Researcher: The target is a GntR family transcriptional regulator from Micromonosporaceae, possibly just one domain of it.

Target sequence: MLLSQSVINTGRANRLQGASVPIPPTMNELISDLLKRIEVGELRPGSQIPSTQELSDHYDLSLSTIHRAVARLREQGVLVGRPGRGVFVAERPQH

Starting nanobody, numbered sequentially: QVQLQESGGGLVQPGGSLRLSCAASGRTSRIYVDGWFRQAPGKGREFVASINSSGRRTDYTDSVKGRFTISRDNAKNTMYLQMNNLKPEDTATYYCARSKKLPKSISLENVDHWGQGTQVTVSS

Modeller: Structures and outcomes here are all computed rather than measured, with each change judged from its predicted interface.

Researcher: Would Ile31Asn with Lys100His hurt the nanobody's grip on the target?

Modeller: Yes, predicted binding weakens. In CDR1, Ile31 rests against the target's His58 and Tyr59, while Lys100 in CDR3 forms a salt bridge with its Glu42. Both hydrogen-bond to target Arg37 through their backbones. The mutant has no reliable pose, and neither change can be blamed alone.

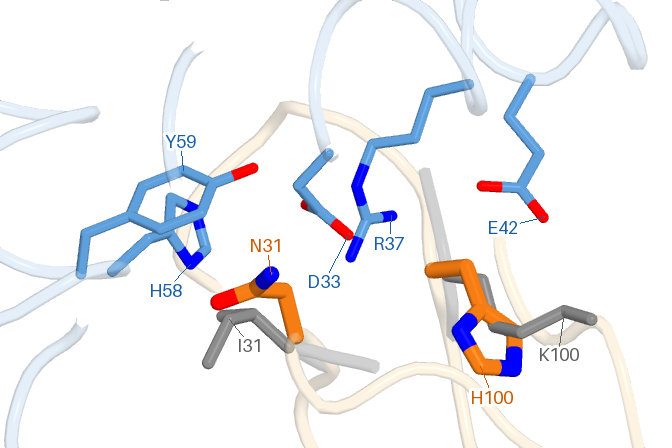
Ile31Asn and Lys100His overlaid on the earlier pose near Arg37, Glu42, His58 and Tyr59, with old side chains gray, new ones orange and target residues blue. The close-ups each come from a single predicted structure, whose polar contacts are dashed; the description keeps to bonds found in a majority of the models.

Researcher: Is Leu102Asn expected to raise or lower affinity?

Modeller: It is expected to lower it. This CDR3 leucine nestles among the target's Arg37, Pro50, His58 and Tyr59, and its backbone hydrogen-bonds to His58. Asparagine leaves the placement uncertain, probably because a polar amide suits those rings poorly.

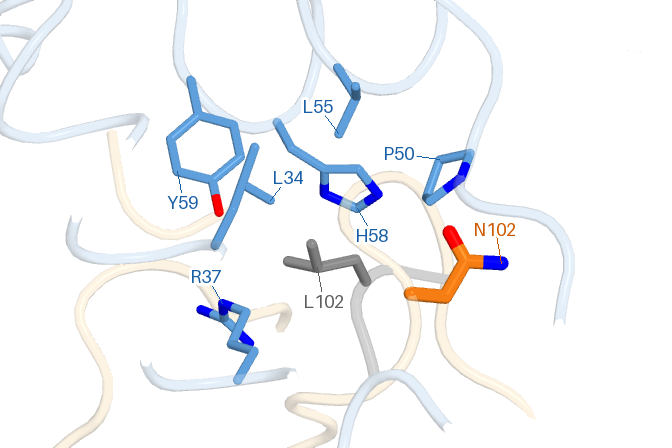
Leu102Asn overlaid on the earlier pose near target Arg37, Pro50, His58 and Tyr59.

Researcher: Would ordering Ile31Glu give me a better binder?

Modeller: No, a worse one is predicted, with no dependable docking. Glutamate puts a charge where isoleucine covers the target's His58 and Tyr59, and it may be a poor fit against their rings.

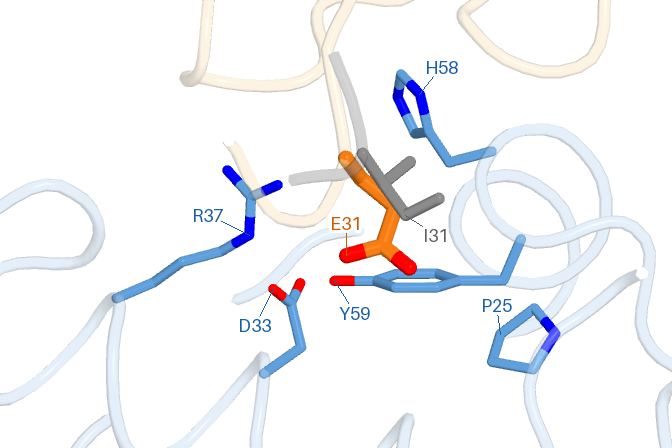
Ile31Glu overlaid on the earlier pose near target Arg37, His58 and Tyr59.

Researcher: Would you expect Tyr32Pro with Leu102Glu to loosen the hold?

Modeller: Yes, the modelled hold loosens, and no clear pose emerges. Tyr32 in CDR1 only grazes target Arg37, but proline could distort the loop. Glutamate meanwhile brings charge into Leu102's largely nonpolar site. Either could be responsible.

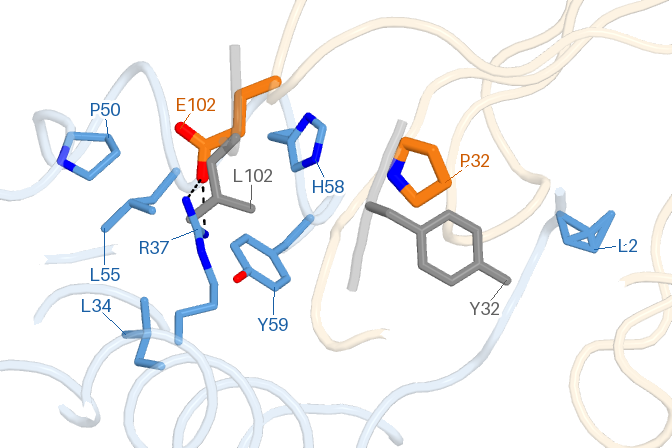
Tyr32Pro and Leu102Glu with target Arg37, Pro50, His58 and Tyr59.

Researcher: Would Lys100Ser with Lys101Arg hurt the grip?

Modeller: No, predicted binding improves, and this becomes the working design. Ser100 gives up the salt bridge to target Glu42 but keeps the backbone hydrogen bond to Arg37. Next door in CDR3, Arg101 brushes Glu42, whereas Lys101 has no lasting contact. The salt bridge appears dispensable, though these contacts don't explain the gain.

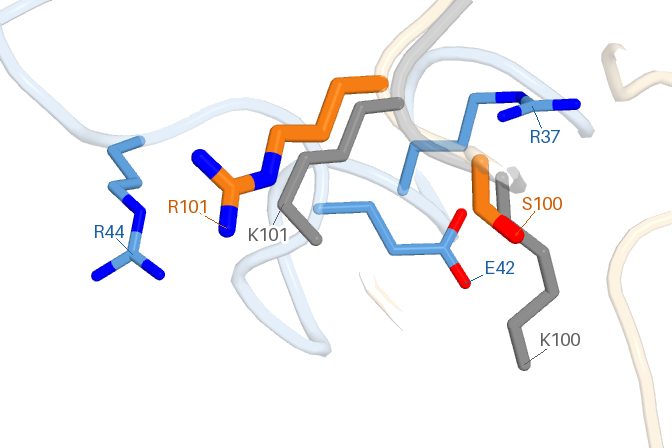
Lys100Ser and Lys101Arg with target Arg37, Glu42 and Arg44.

Researcher: Is Arg56Asn expected to enhance or reduce affinity?

Modeller: It is expected to reduce it. Arg56 in CDR2 lies against target Asp60 and forms a salt bridge with it. Asparagine is shorter and neutral, which may be why the mutant cannot be placed with confidence.

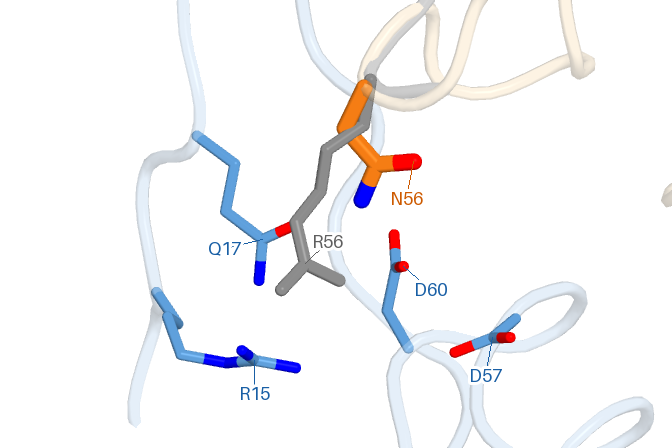
Arg56Asn overlaid on the earlier pose near target Asp57 and Asp60.

Researcher: Would Lys104Tyr be a better binder to order?

Modeller: No, it is predicted to be much worse. Lys104 in CDR3 leans on target Glu54, and tyrosine leaves no trustworthy pose. A flexible, positive side chain probably suits that acidic neighbour better than a bulky ring.

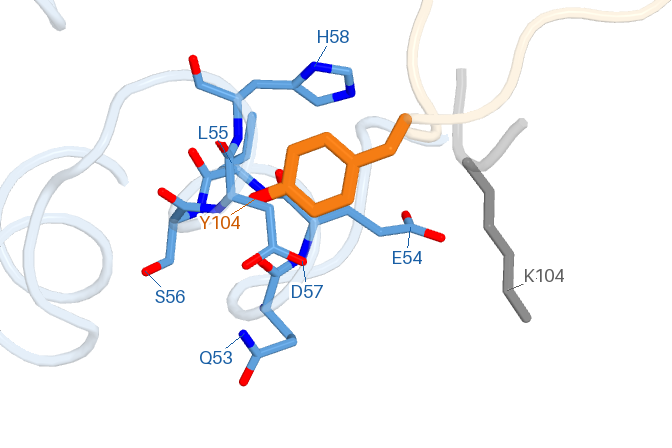
Lys104Tyr overlaid on the earlier pose near target Glu54, Asp57 and His58.

Researcher: Would Arg56Gly loosen the hold?

Modeller: Yes, the computed hold loosens greatly, and the docking is unresolved. Glycine offers nothing to replace arginine's packing and salt bridge with target Asp60, and may also make CDR2 floppier.

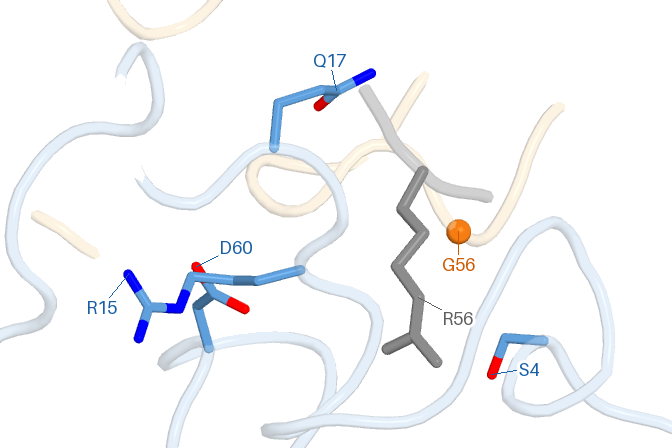
Arg56Gly with target Arg15, Gln17 and Asp60.

Researcher: Would Leu102Asn hurt now that the design carries Ser100 and Arg101?

Modeller: Yes, predicted binding weakens sharply, again without a credible pose. The neighbouring changes apparently cannot make up for leucine's packing against the target's Arg37, Pro50, His58 and Tyr59.

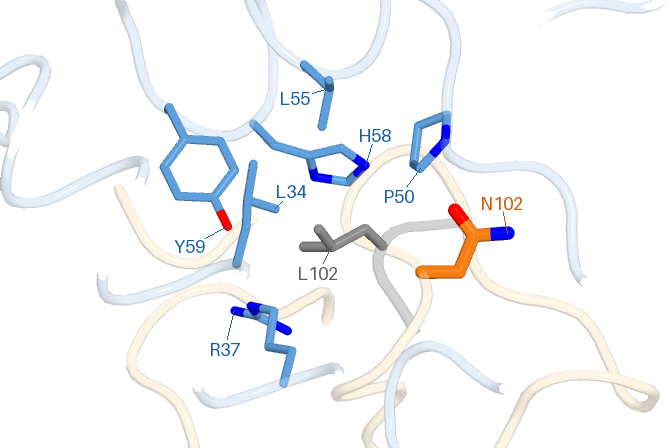
Leu102Asn overlaid on the working design's pose near target Arg37, Pro50, His58 and Tyr59.

Researcher: Is Ile31Leu expected to enhance or reduce affinity?

Modeller: A large reduction is expected, with no firm placement. Leucine matches isoleucine in size and hydrophobicity but branches further from the backbone. That suggests shape matters against the target's His58 and Tyr59, and a nonpolar side chain alone is not enough.

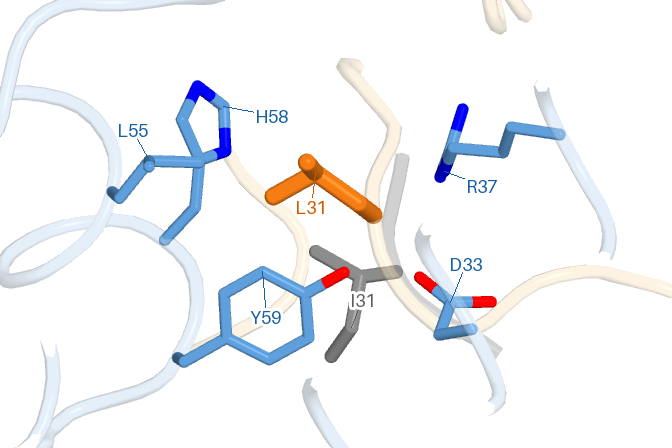
Ile31Leu with target Arg37, His58 and Tyr59.

Researcher: Would ordering Pro103Ile give me a better binder?

Modeller: Yes, a better one is predicted, and it becomes the working design. This CDR3 position keeps its backbone hydrogen bond to target His58, while Leu102 loses its own as the pose shifts. The nanobody's Arg56 gains a salt bridge to target Asp57 and a hydrogen bond to the backbone of target Ser56, and Arg101 settles against Glu42. The benefit seems indirect, perhaps from the loop relaxing without proline.

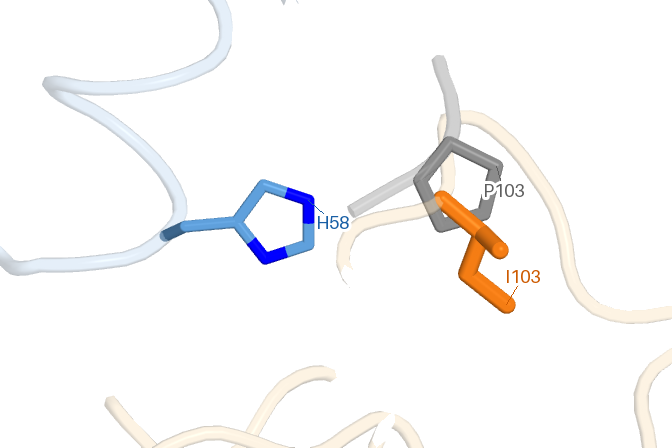
Pro103Ile with target His58.

Researcher: Would you expect Asn52Ile to loosen the hold?

Modeller: No, the modelled hold tightens, so Ile52 joins the working design. Asn52 in CDR2 hydrogen-bonds to the backbone of target Asp57. Isoleucine instead packs against Asp57 and His58 in a shifted pose. Covering that surface seems worth more than the hydrogen bond.

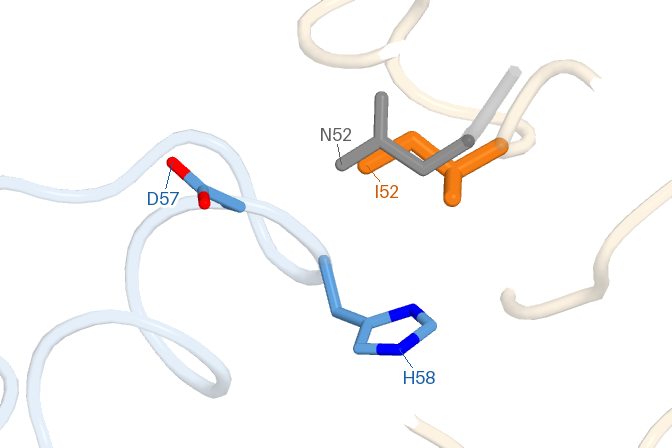
Asn52Ile with target Asp57 and His58.

Researcher: Would Leu102Phe hurt the grip?

Modeller: Yes, predicted binding is far weaker. Phenylalanine keeps leucine's current contacts with the target's Pro50, Leu55, His58 and Tyr59, and its backbone hydrogen bond to Glu42. However, it trades Arg37 for Leu34, and the nanobody's Arg101 comes off Glu42. The ring may be too bulky, though these modest differences don't fully explain the drop.

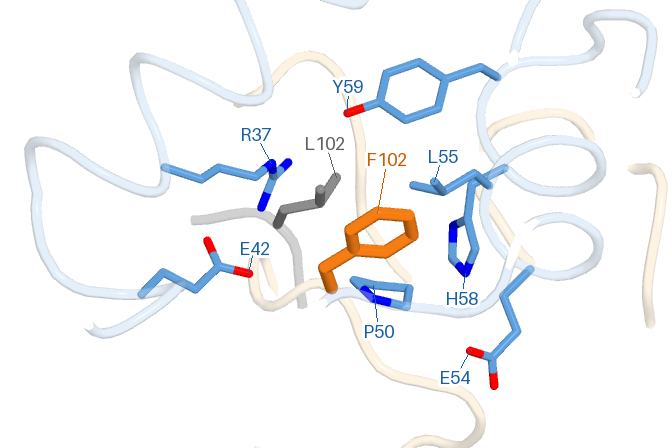
Leu102Phe with target Arg37, Glu42, Pro50, Leu55, His58 and Tyr59.

Researcher: Is Gly55Ser with Arg56Tyr expected to raise or lower affinity?

Modeller: It is expected to lower it greatly, leaving the pose in doubt. Gly55 in CDR2 has no stable contact. Arg56 by now hydrogen-bonds to target Ser56 and forms salt bridges with Asp57 and Asp60, which tyrosine cannot do. Lost charge fits the other mutants at 56, but serine could also strain the loop.

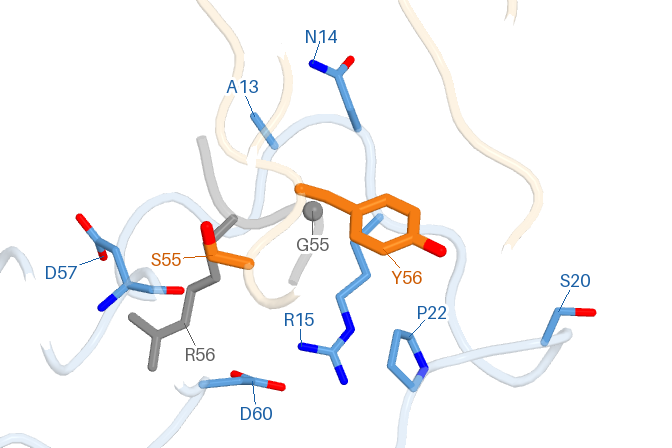
Gly55Ser and Arg56Tyr overlaid on the earlier pose near target Asp57 and Asp60.

Researcher: Would Ile31Phe with Ile52Asn be a better binder to order?

Modeller: No, the prediction is far worse. The pose moves, and Phe31 keeps target Tyr59 but leaves His58 for Pro25 and Asp33. The restored Asn52 only skims Asp57 and His58. Leu102 picks up target Leu43, but the nanobody's Ser54 and Arg56 lose hydrogen bonds to Asp57 and Ser56 respectively. Both changes uncover His58, so both may contribute.

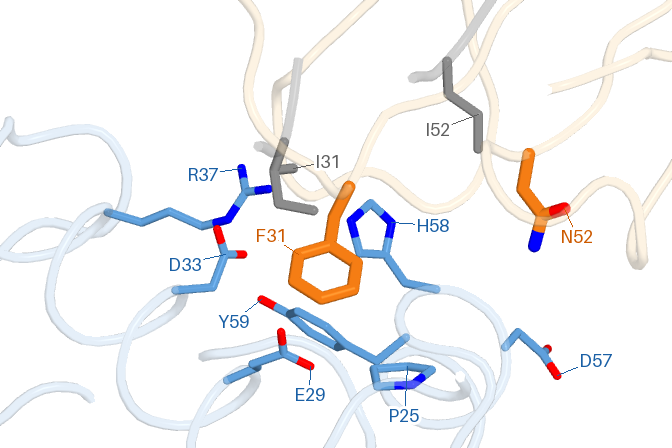
Ile31Phe and Ile52Asn with target Pro25, Asp33, Asp57, His58 and Tyr59.

Researcher: Would Ile31Asp with Arg56Leu loosen the hold?

Modeller: Yes, the computed hold is much looser, with no convincing pose. Aspartate puts charge where isoleucine meets the target's His58 and Tyr59, and leucine cannot form salt bridges with its Asp57 and Asp60. Each resembles an earlier setback, but their shares can't be separated.

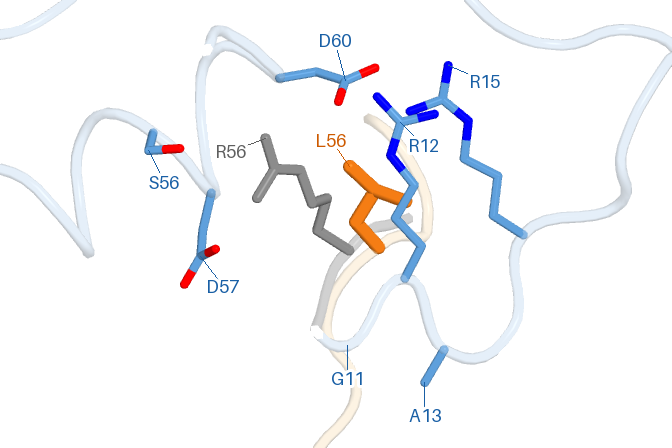
Arg56Leu overlaid on the earlier pose near target Ser56, Asp57 and Asp60.

Researcher: Would Ile103Phe hurt the grip?

Modeller: Yes, predicted binding weakens. Phe103 loses the backbone hydrogen bond to target His58 and makes only glancing contact. As the pose shifts, the nanobody's Arg57 gains packing on target Glu54 and Asp57, but Leu102 leaves Pro50, and Lys104 loses its packing and salt bridge with Glu54. The larger ring probably displaces CDR3.

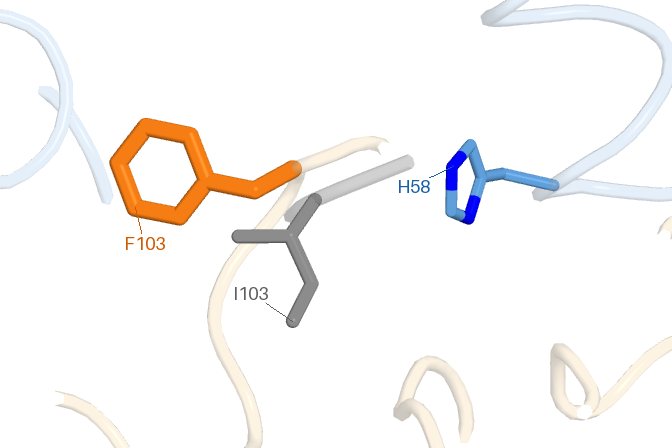
Ile103Phe with target His58.

Researcher: Is Ile52Tyr with Ser54Phe expected to enhance or reduce affinity?

Modeller: It is expected to enhance it, and both changes enter the working design. Tyr52 still covers target Asp57 and His58. In CDR2, Phe54 trades serine's hydrogen bond to the Asp57 backbone for packing across the target's Pro22, Ile23, Pro24, Pro25, Tyr59 and Asp60. The pose shifts, bringing the nanobody's Arg57 against Asp57. Its Arg30 leaves Pro25, and its Arg56 loses the Asp57 salt bridge and the bond to the Ser56 backbone. Aromatic packing on prolines plausibly outweighs those losses, though neither change is tested alone.

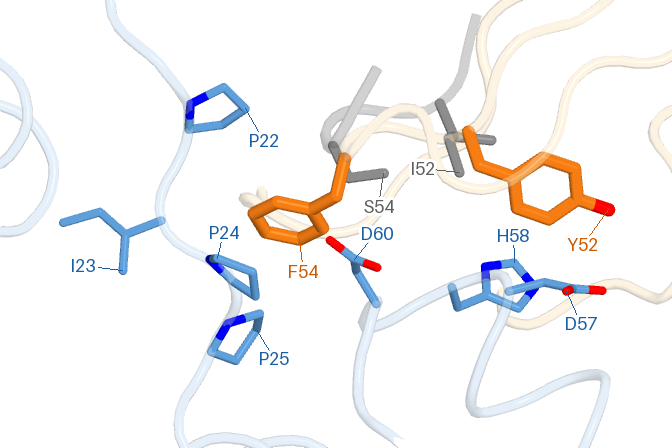
Ile52Tyr and Ser54Phe with target Pro22, Ile23, Pro24, Pro25, Asp57, His58 and Asp60.

Researcher: Which design is best overall?

Modeller: That last mutant, which carries Asn52Tyr, Ser54Phe, Lys100Ser, Lys101Arg and Pro103Ile. It is predicted to bind far better than the start, with a confidently modelled interface.

Final sequence: QVQLQESGGGLVQPGGSLRLSCAASGRTSRIYVDGWFRQAPGKGREFVASIYSFGRRTDYTDSVKGRFTISRDNAKNTMYLQMNNLKPEDTATYYCARSSRLIKSISLENVDHWGQGTQVTVSS

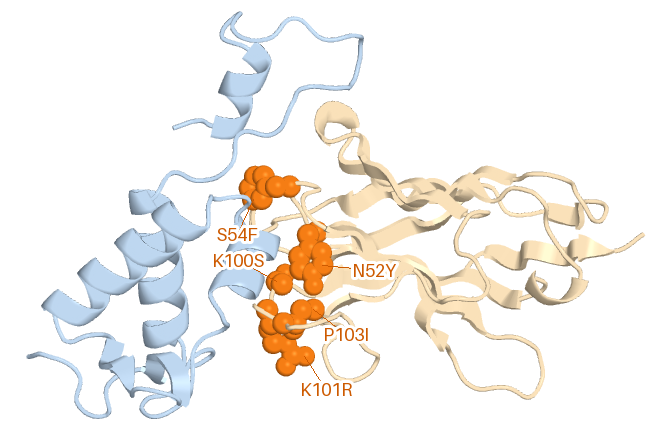
The final complex, with the target pale blue, the nanobody pale orange and side chains that differ from the start as orange spheres.

Researcher: What does this target want from a binder?

Modeller: The predictions favor closely fitted hydrophobic packing around the target's His58 and Tyr59, supplied by the nanobody's Ile31 and Leu102. Isoleucine, or tyrosine alongside Phe54, suits position 52, and Phe54 extends the interface over the target's proline-rich loop. Isoleucine does better at 103 than proline or phenylalanine, with its backbone bonded to His58.

They also favor positive side chains beside the target's acids, especially Arg56 at Asp60 and Lys104 at Glu54. The nanobody's Arg30, Arg57 and Arg101 meet target Glu29, Asp57 and Glu42 respectively, though their individual worth is untested. Position 100 can be small, since it holds target Arg37 through its backbone.

The changes to avoid, on these predictions, are polar or charged residues at 31 and 102, neutral replacements at 56, and aromatic rings at 102 through 104. At 31, even leucine is disfavored.